Side-chain preferences of an antibody Fv against a DUF86 protein

This site on a DUF86 domain-containing protein from Ignavibacteria poses a mixed chemical problem. Its helices display charged and nonpolar side chains close together, beside a loop bearing aromatic rings, so a binder has to cover hydrophobic surface without burying charges unpaired. Every structure and binding outcome described here came from computation, not from measurement.

Target sequence: MSKRDWKILFEDILDSIYKIDNYTKGIDFETFKSNSMLIDAVVRNIEIIGEASSKIPDEIKNNFSEVPWVKLKGIRNRIVHDYFGVDVEIIWKIIEKDLVELKQQIEIALKN

Starting Fv: VH: QITLKESGPTLVKPTQTLTLTCTVSGFSLTENLVHWIRQPPGKALEWLGVISHSDETKYNAAFMSRLTITKDNSKNQVVLTMNNMDPVDTATYYCARTQIFWPILDYWGQGTLVTVSS VL: DIQMTQSPSSLSASVGDRVTITCKASQDIEDNVAWYQQKPGKAPKLLIYDASNRATGVPDRFSGSGYGTDFTFTISSLQPEDIATYFCQQYYTIRTTFGQGTKLEIK

Here is the predicted structure of the unmutated complex.
Amino acid sequence: MSKRDWKILFEDILDSIYKIDNYTKGIDFETFKSNSMLIDAVVRNIEIIGEASSKIPDEIKNNFSEVPWVKLKGIRNRIVHDYFGVDVEIIWKIIEKDLVELKQQIEIALKN
Amino acid sequence: QITLKESGPTLVKPTQTLTLTCTVSGFSLTENLVHWIRQPPGKALEWLGVISHSDETKYNAAFMSRLTITKDNSKNQVVLTMNNMDPVDTATYYCARTQIFWPILDYWGQGTLVTVSS
Amino acid sequence: DIQMTQSPSSLSASVGDRVTITCKASQDIEDNVAWYQQKPGKAPKLLIYDASNRATGVPDRFSGSGYGTDFTFTISSLQPEDIATYFCQQYYTIRTTFGQGTKLEIK
């Protein structure tokens, strides 16, 4: 995979984070919990993040070890494979903490 | 240090109810999942069920009519209750942890052998 | 439920031998496979996760590979302390399942 190709995948991840930020701007947990269309839109973008991440080769991931690749895989797997259904408290924690951390690390990676 | 430890009776008579307690240390039950798994002597591991960080449960279909998993977050305890025990339920019973986003059984208790006999 | 078919069920090998154990999943599970070592009277110990990653402190002689349905676990040079039963596990779903185990003995 060329240097340009994996940067596109990093940009796809970042674009989905920006969409989630926009969708949830000014919204508290109680409002989020009650809005199934918003939950679905956020879940879809988390899936897109995971799918883009899975296309990045391990050698590239090793060069950006500050990006939480293992956690991203776990997040996607929890959302896609979990038989408990959609756990809105977990999704909200991802928005508040995990996506903030990821956004920072992807932005740092793209500046080089 | 992360630990899990199973406690409860080691001998149960047929038809009785088994209650085992998993006491955990070094992690929060509000941020982790705890599984129960058993192993009959000389046989493969059998997954029994799980209780999530948010108190939701899933059970193996073969056991779900007799099986209840509950927990007390403040006491760091997860409790397995299994009704109508039979000699075929003789096994070592383990509790083990997965993290919310990393579904690997990374820490296991030492296990407790439960013998079901008349 | 996703079934994990492990082979062989038992294996006898000499110190220094290369040992290979396989698991086949009943459906595509991506790389959601772990491998465990279990010594008699002990709980299983995690060796490999996500098909190919060694857990912390696991010697280099242990490795794994595979994606989709077919997975391989290898001990590159068998040591006397490697006598154990080895299990694969799928965690593609919360309803995790285990292979039947492979009992490894030294000749």

HC and LC mark the antibody's heavy and light chains, and numbering is sequential along each chain. Each candidate was built on the best design so far and compared with it.

(1) The first candidate combined LC D31S and LC Y92V. The aspartate had formed a salt bridge with target K73, while the tyrosine had touched target H81 and hydrogen-bonded to it through the backbone. Predicted binding was essentially unchanged, and the starting design was retained. Serine hydrogen-bonded to K73 and valine still touched H81, which may have offset the lost bonds.

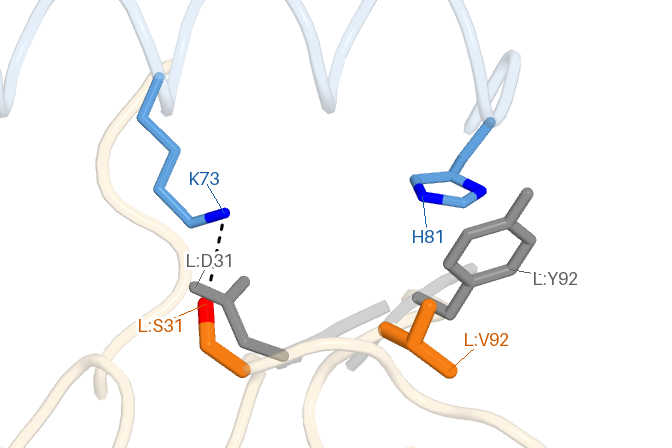
LC Y92V and LC D31S are shown with target K73 and H81, with old side chains in gray, new ones in orange and target residues in blue. The close-ups each come from a single predicted structure, whose polar contacts are dashed; some don't hold up in repeat predictions, and the text doesn't count them.

(2) HC F101V was paired with LC D50E. The phenylalanine had rested against target G74, I75, R78, I90 and I94, and the aspartate had formed a salt bridge with target K73. The modelled interaction became far weaker, and both edits were dropped. No reliable pose emerged. Valine may have been too small for the ring's largely nonpolar site, although the edits were not separated.

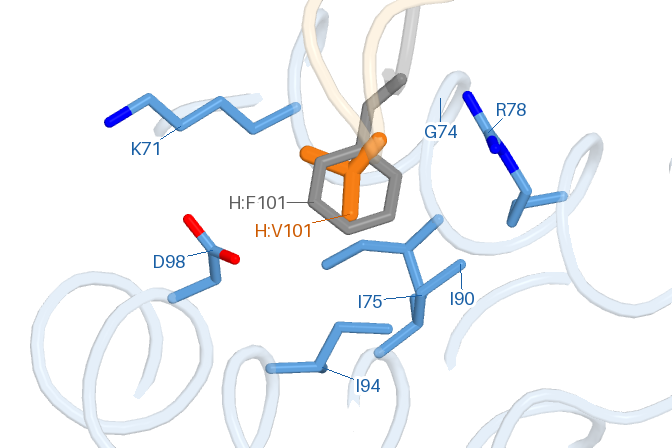
HC F101V is shown with target residues including G74, I75, R78, I90 and I94.

(3) HC I100E and LC Y92R replaced residues that touched target R78 and H81, respectively. The pair was computed to be about neutral and was not kept. Glutamate contacted target I90 and formed a salt bridge with K93. Arginine hydrogen-bonded to target H81 but lay near R76, so repulsion may have cancelled a gain.

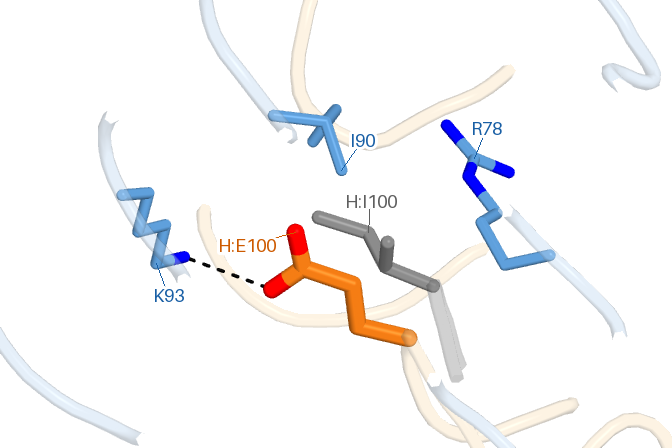
HC I100E is shown with target R78, I90 and K93.

(4) LC D50Q removed a charge paired with target K73, while LC Y92H changed the ring beside target H81. Together they were predicted to impair binding and were discarded. The complex could not be placed with confidence. Since LC position 92 had tolerated other residues, the lost charge was a plausible but unproven cause.

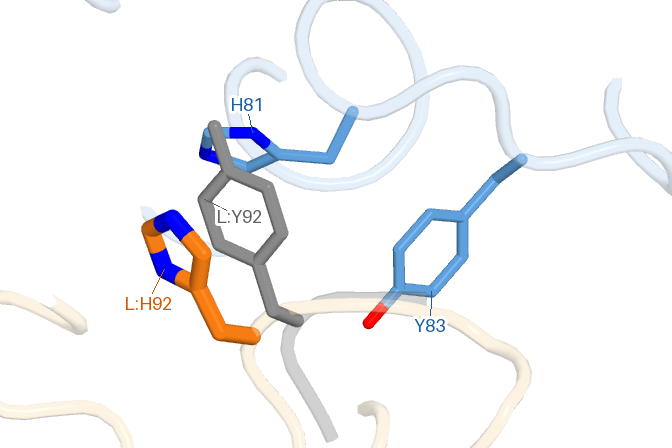
LC Y92H is shown with target H81 and Y83.

(5) HC S54G removed a CDR-H2 side chain that only grazed target D87 and E89. The modelled interaction held steady, and serine stayed. Glycine made no lasting target contact, and HC F101 lost its contact with target R78. The serine apparently contributed little.

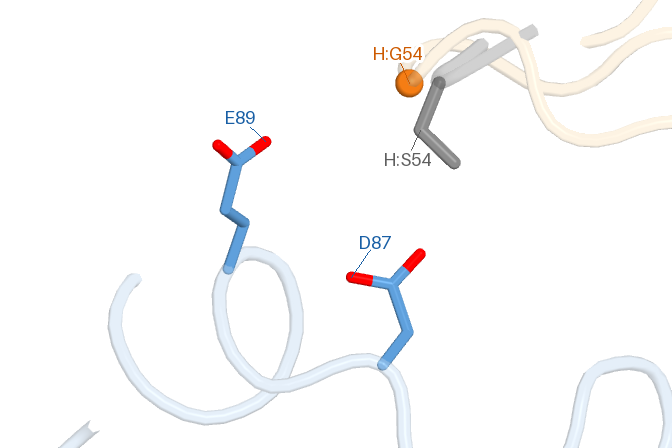
HC S54G is shown with target D87 and E89.

(6) This candidate carried HC F101K, at the ring lying against target I75, I90 and I94, and LC T93L, at a residue touching target Y83. It was computed to be strongly unfavorable and was set aside. No dependable pose was obtained. Placing a positive charge among isoleucines and beside target R78 was probably costly, though the leucine could also have contributed.

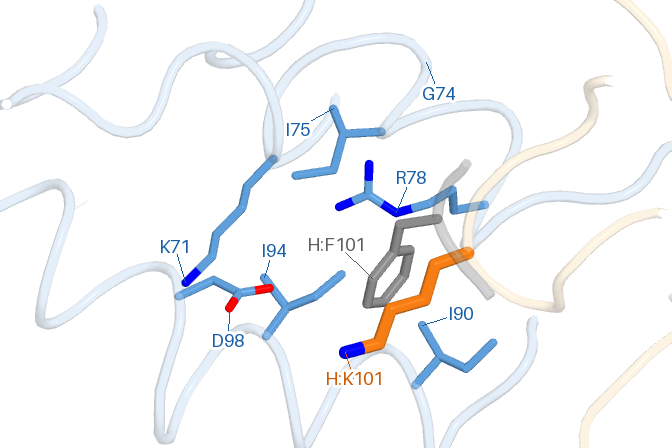
HC F101K is shown with target residues including I75, R78, I90 and I94.

(7) LC Y92L alone replaced the CDR-L3 tyrosine beside target H81. Predicted binding stayed about level, so the edit was not adopted. Leucine still touched H81, although the backbone hydrogen bond was lost, as was the contact between HC F101 and target R78. An aromatic ring seemed unnecessary here.

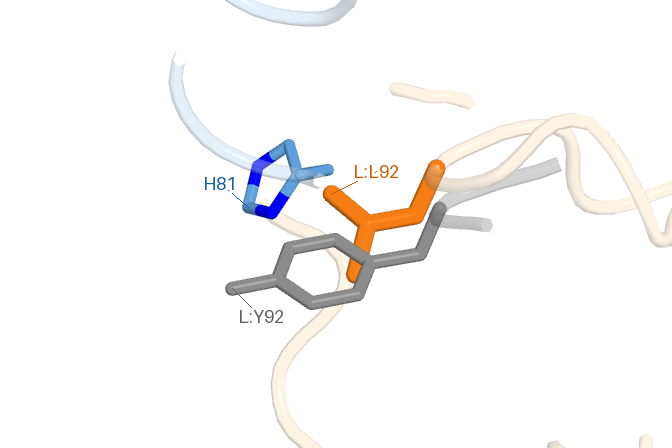
LC Y92L is shown with target H81.

(8) HC F101M put a flexible, nonpolar chain in place of the CDR-H3 ring that contacted target G74, I75, R78, I90 and I94. The modelled interaction weakened, and phenylalanine was retained. The new contacts could not be assigned reliably. This single edit suggested that hydrophobicity was insufficient and that the ring's size or flat shape mattered.

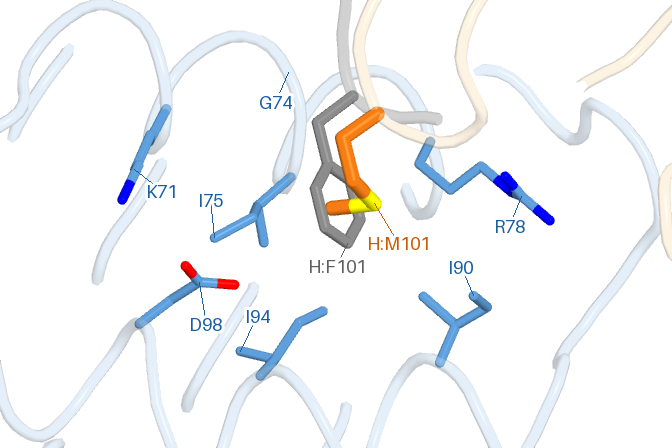
HC F101M is shown with target residues including G74, I75, I90 and I94.

(9) LC D31R reversed a charge paired with target K73, and LC I94N made polar a residue lying against target Y83 and F84. The combination was predicted to impair binding severely and was rejected. The pose was uncertain. Repulsion from K73, a poorly accommodated amide beside the rings, or both could have been responsible.

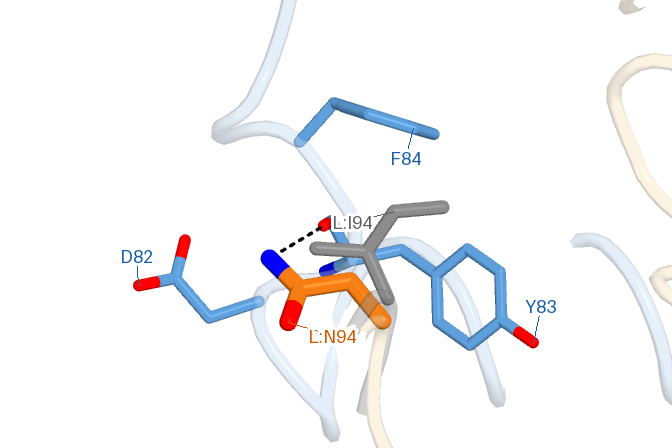
LC I94N is shown with target D82, Y83 and F84.

(10) HC I104W enlarged a CDR-H3 residue that had no persistent target contact. The edit was predicted to improve binding, and this candidate became the best design so far. Tryptophan also lacked a stable contact, but HC W102 shifted from target V70 to K71. The contacts did not explain the gain, which may have come from a change in loop shape.

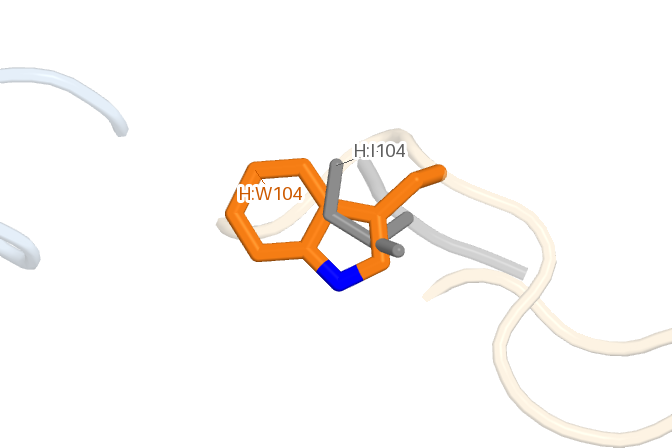
HC I104W is shown, with no target residue close enough to be drawn.

(11) HC W102Y exchanged the ring now touching target K71 for a smaller one. The modelled interaction grew stronger, and the edit was carried forward. Tyrosine reached both target V70 and K71, and HC L33 gained contact with target F84. The smaller ring may have let the antibody settle more closely.

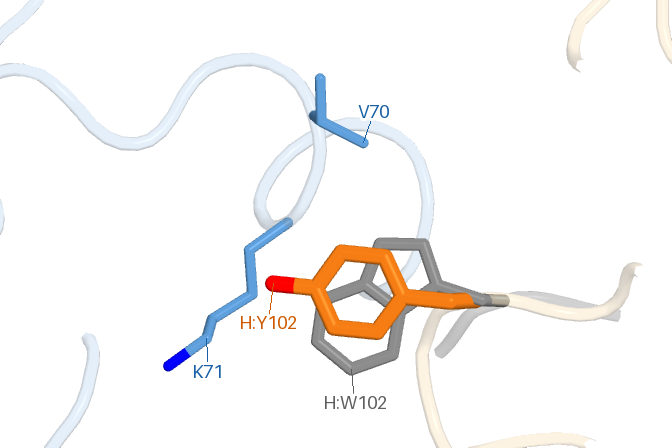
HC W102Y is shown with target V70 and K71.

(12) LC S52K altered a CDR-L2 residue without a steady partner, while LC I94G removed the side chain against target Y83 and F84. The pair was computed to be favorable, and both edits were kept. Lysine formed a salt bridge with target D58, glycine only brushed Y83, and HC K58 regained a hydrogen bond to the Y83 backbone that had been present at the start. Either the new charge pair or the extra room could have helped.

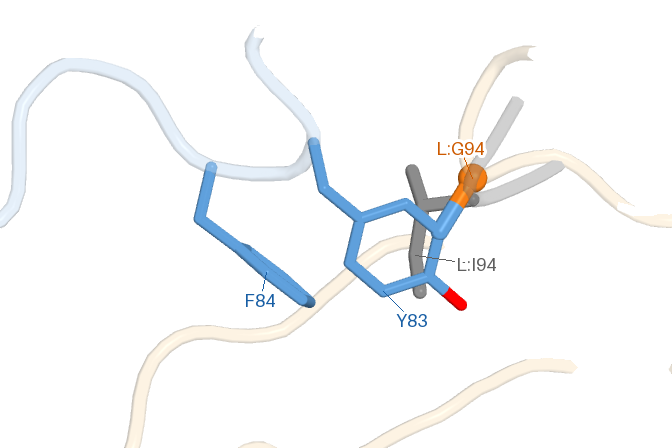
LC I94G is shown with target Y83 and F84.

(13) In CDR-L1, LC D31E lengthened the acid paired with target K73, and LC N32S shortened the residue hydrogen-bonded to target N77. Little changed in predicted binding, and neither edit was retained. Glutamate touched K73 without a salt bridge, and serine made only marginal contact with K73 and N77. Neither original bond appeared essential.

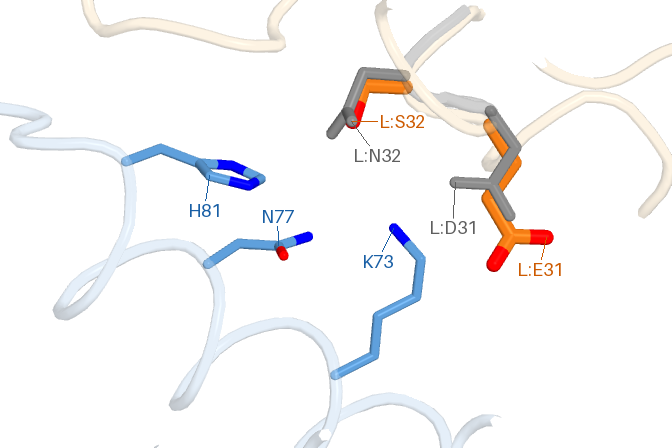
LC N32S and LC D31E are shown with target K73, N77 and H81.

(14) HC E56D was tested with LC N32S. The glutamate had lain against target F84 and near the like-charged D87, and the asparagine had bonded to target N77. The modelled interaction was about as strong as before, so the best design so far stood. Aspartate kept both neighbors, while serine scarcely reached N77. Shortening the acid apparently left its environment much the same.

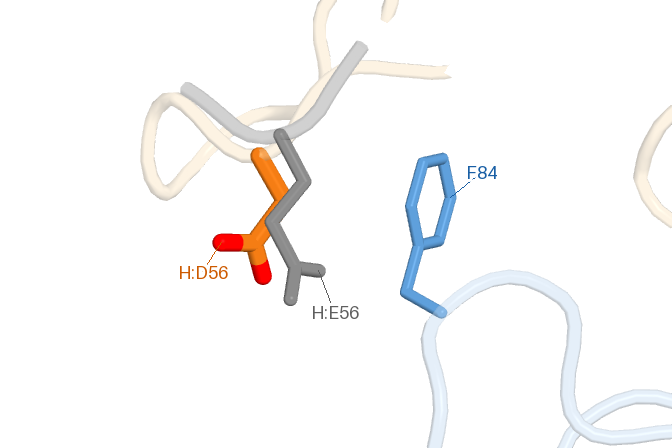
HC E56D is shown with target F84.

(15) HC L33E replaced a CDR-H1 leucine touching target F84, and LC N32I replaced the hydrogen-bond partner of target N77. These edits were predicted to improve binding and were carried forward together. Glutamate formed a salt bridge with target R78, which also gained contact with HC I100. The new isoleucine only skimmed target N77, H81 and Y83, and LC Y92 lost its backbone bond to H81. The salt bridge was the likelier source of the gain, but no candidate isolated it.

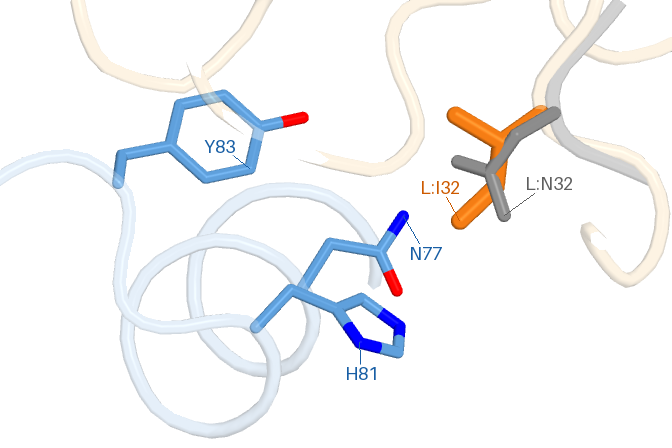
LC N32I is shown with target N77, H81 and Y83.

(16) HC S52I added nonpolar bulk at a CDR-H2 serine touching target F84. The computed effect was roughly neutral, and serine remained. Isoleucine also touched F84, while HC P103 lost contact with target Y83, so any local gain may have been offset.

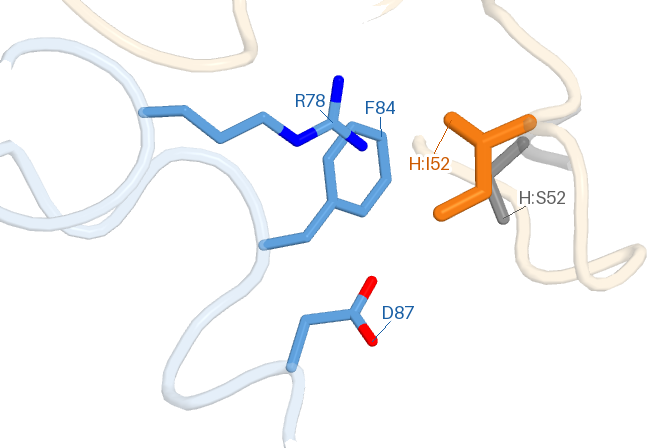
HC S52I is shown with target R78, F84 and D87.

(17) HC P103I replaced a proline resting on target Y83, and LC G94I restored isoleucine where glycine had barely met the same ring. The modelled interaction got weaker, and both edits were dropped. Both isoleucines touched Y83 and LC I94 also reached target F84, but HC K58 lost its bond to the Y83 backbone. Crowding or the loss of proline's rigidity could have been responsible. LC I94 had coexisted with that bond in the starting design, so it could not be singled out.

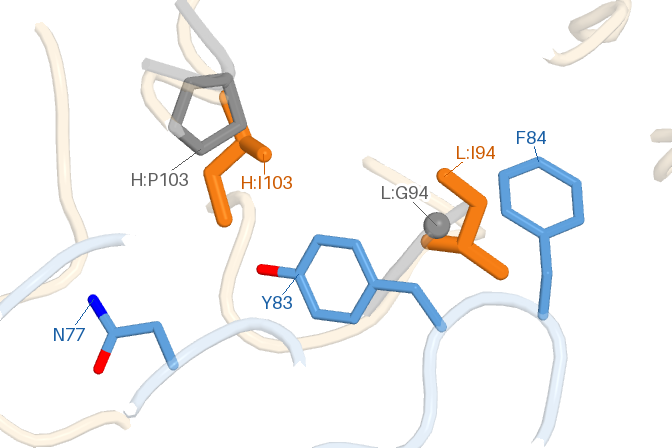
LC G94I and HC P103I are shown with target N77, Y83 and F84.

Candidate 15 was the best design overall. It carried HC L33E, W102Y and I104W together with LC N32I, S52K and I94G. Its interface was modelled with confidence, and its predicted binding was far better than that of the starting design.

Final Fv: VH: QITLKESGPTLVKPTQTLTLTCTVSGFSLTENEVHWIRQPPGKALEWLGVISHSDETKYNAAFMSRLTITKDNSKNQVVLTMNNMDPVDTATYYCARTQIFYPWLDYWGQGTLVTVSS VL: DIQMTQSPSSLSASVGDRVTITCKASQDIEDIVAWYQQKPGKAPKLLIYDAKNRATGVPDRFSGSGYGTDFTFTISSLQPEDIATYFCQQYYTGRTTFGQGTKLEIK

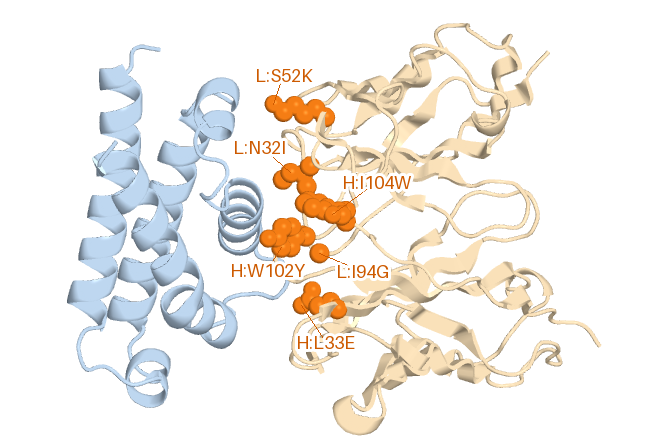
The whole final complex is shown with the target in pale blue, the antibody in pale orange and the side chains that differ from the start as orange spheres.

Overall, the predictions favored an aromatic CDR-H3 against the target's helices. HC F101 covered the patch around target G74, I75, I90 and I94, and tyrosine was preferred to tryptophan at HC 102, beside target V70 and K71. Tryptophan was preferred to isoleucine at HC 104 and touched V70 in the final model.

Around this core, the favored design matched charges: HC E33 with target R78, LC K52 with target D58, LC E30 with target R76, and LC D31 and D50 near target K73. The target's Y83 and F84 loop was met by HC K58, HC P103 and neighboring residues, with glycine at LC 94. Support for HC E33, LC K52 and LC G94 came only from paired edits. HC 52, HC 54, LC 32 and LC 92 tolerated substitution. The predictions argued most directly against replacing HC F101 and, less certainly, against neutralizing LC D50, combining a positive LC 31 with a polar LC 94, or placing isoleucine at both HC 103 and LC 94.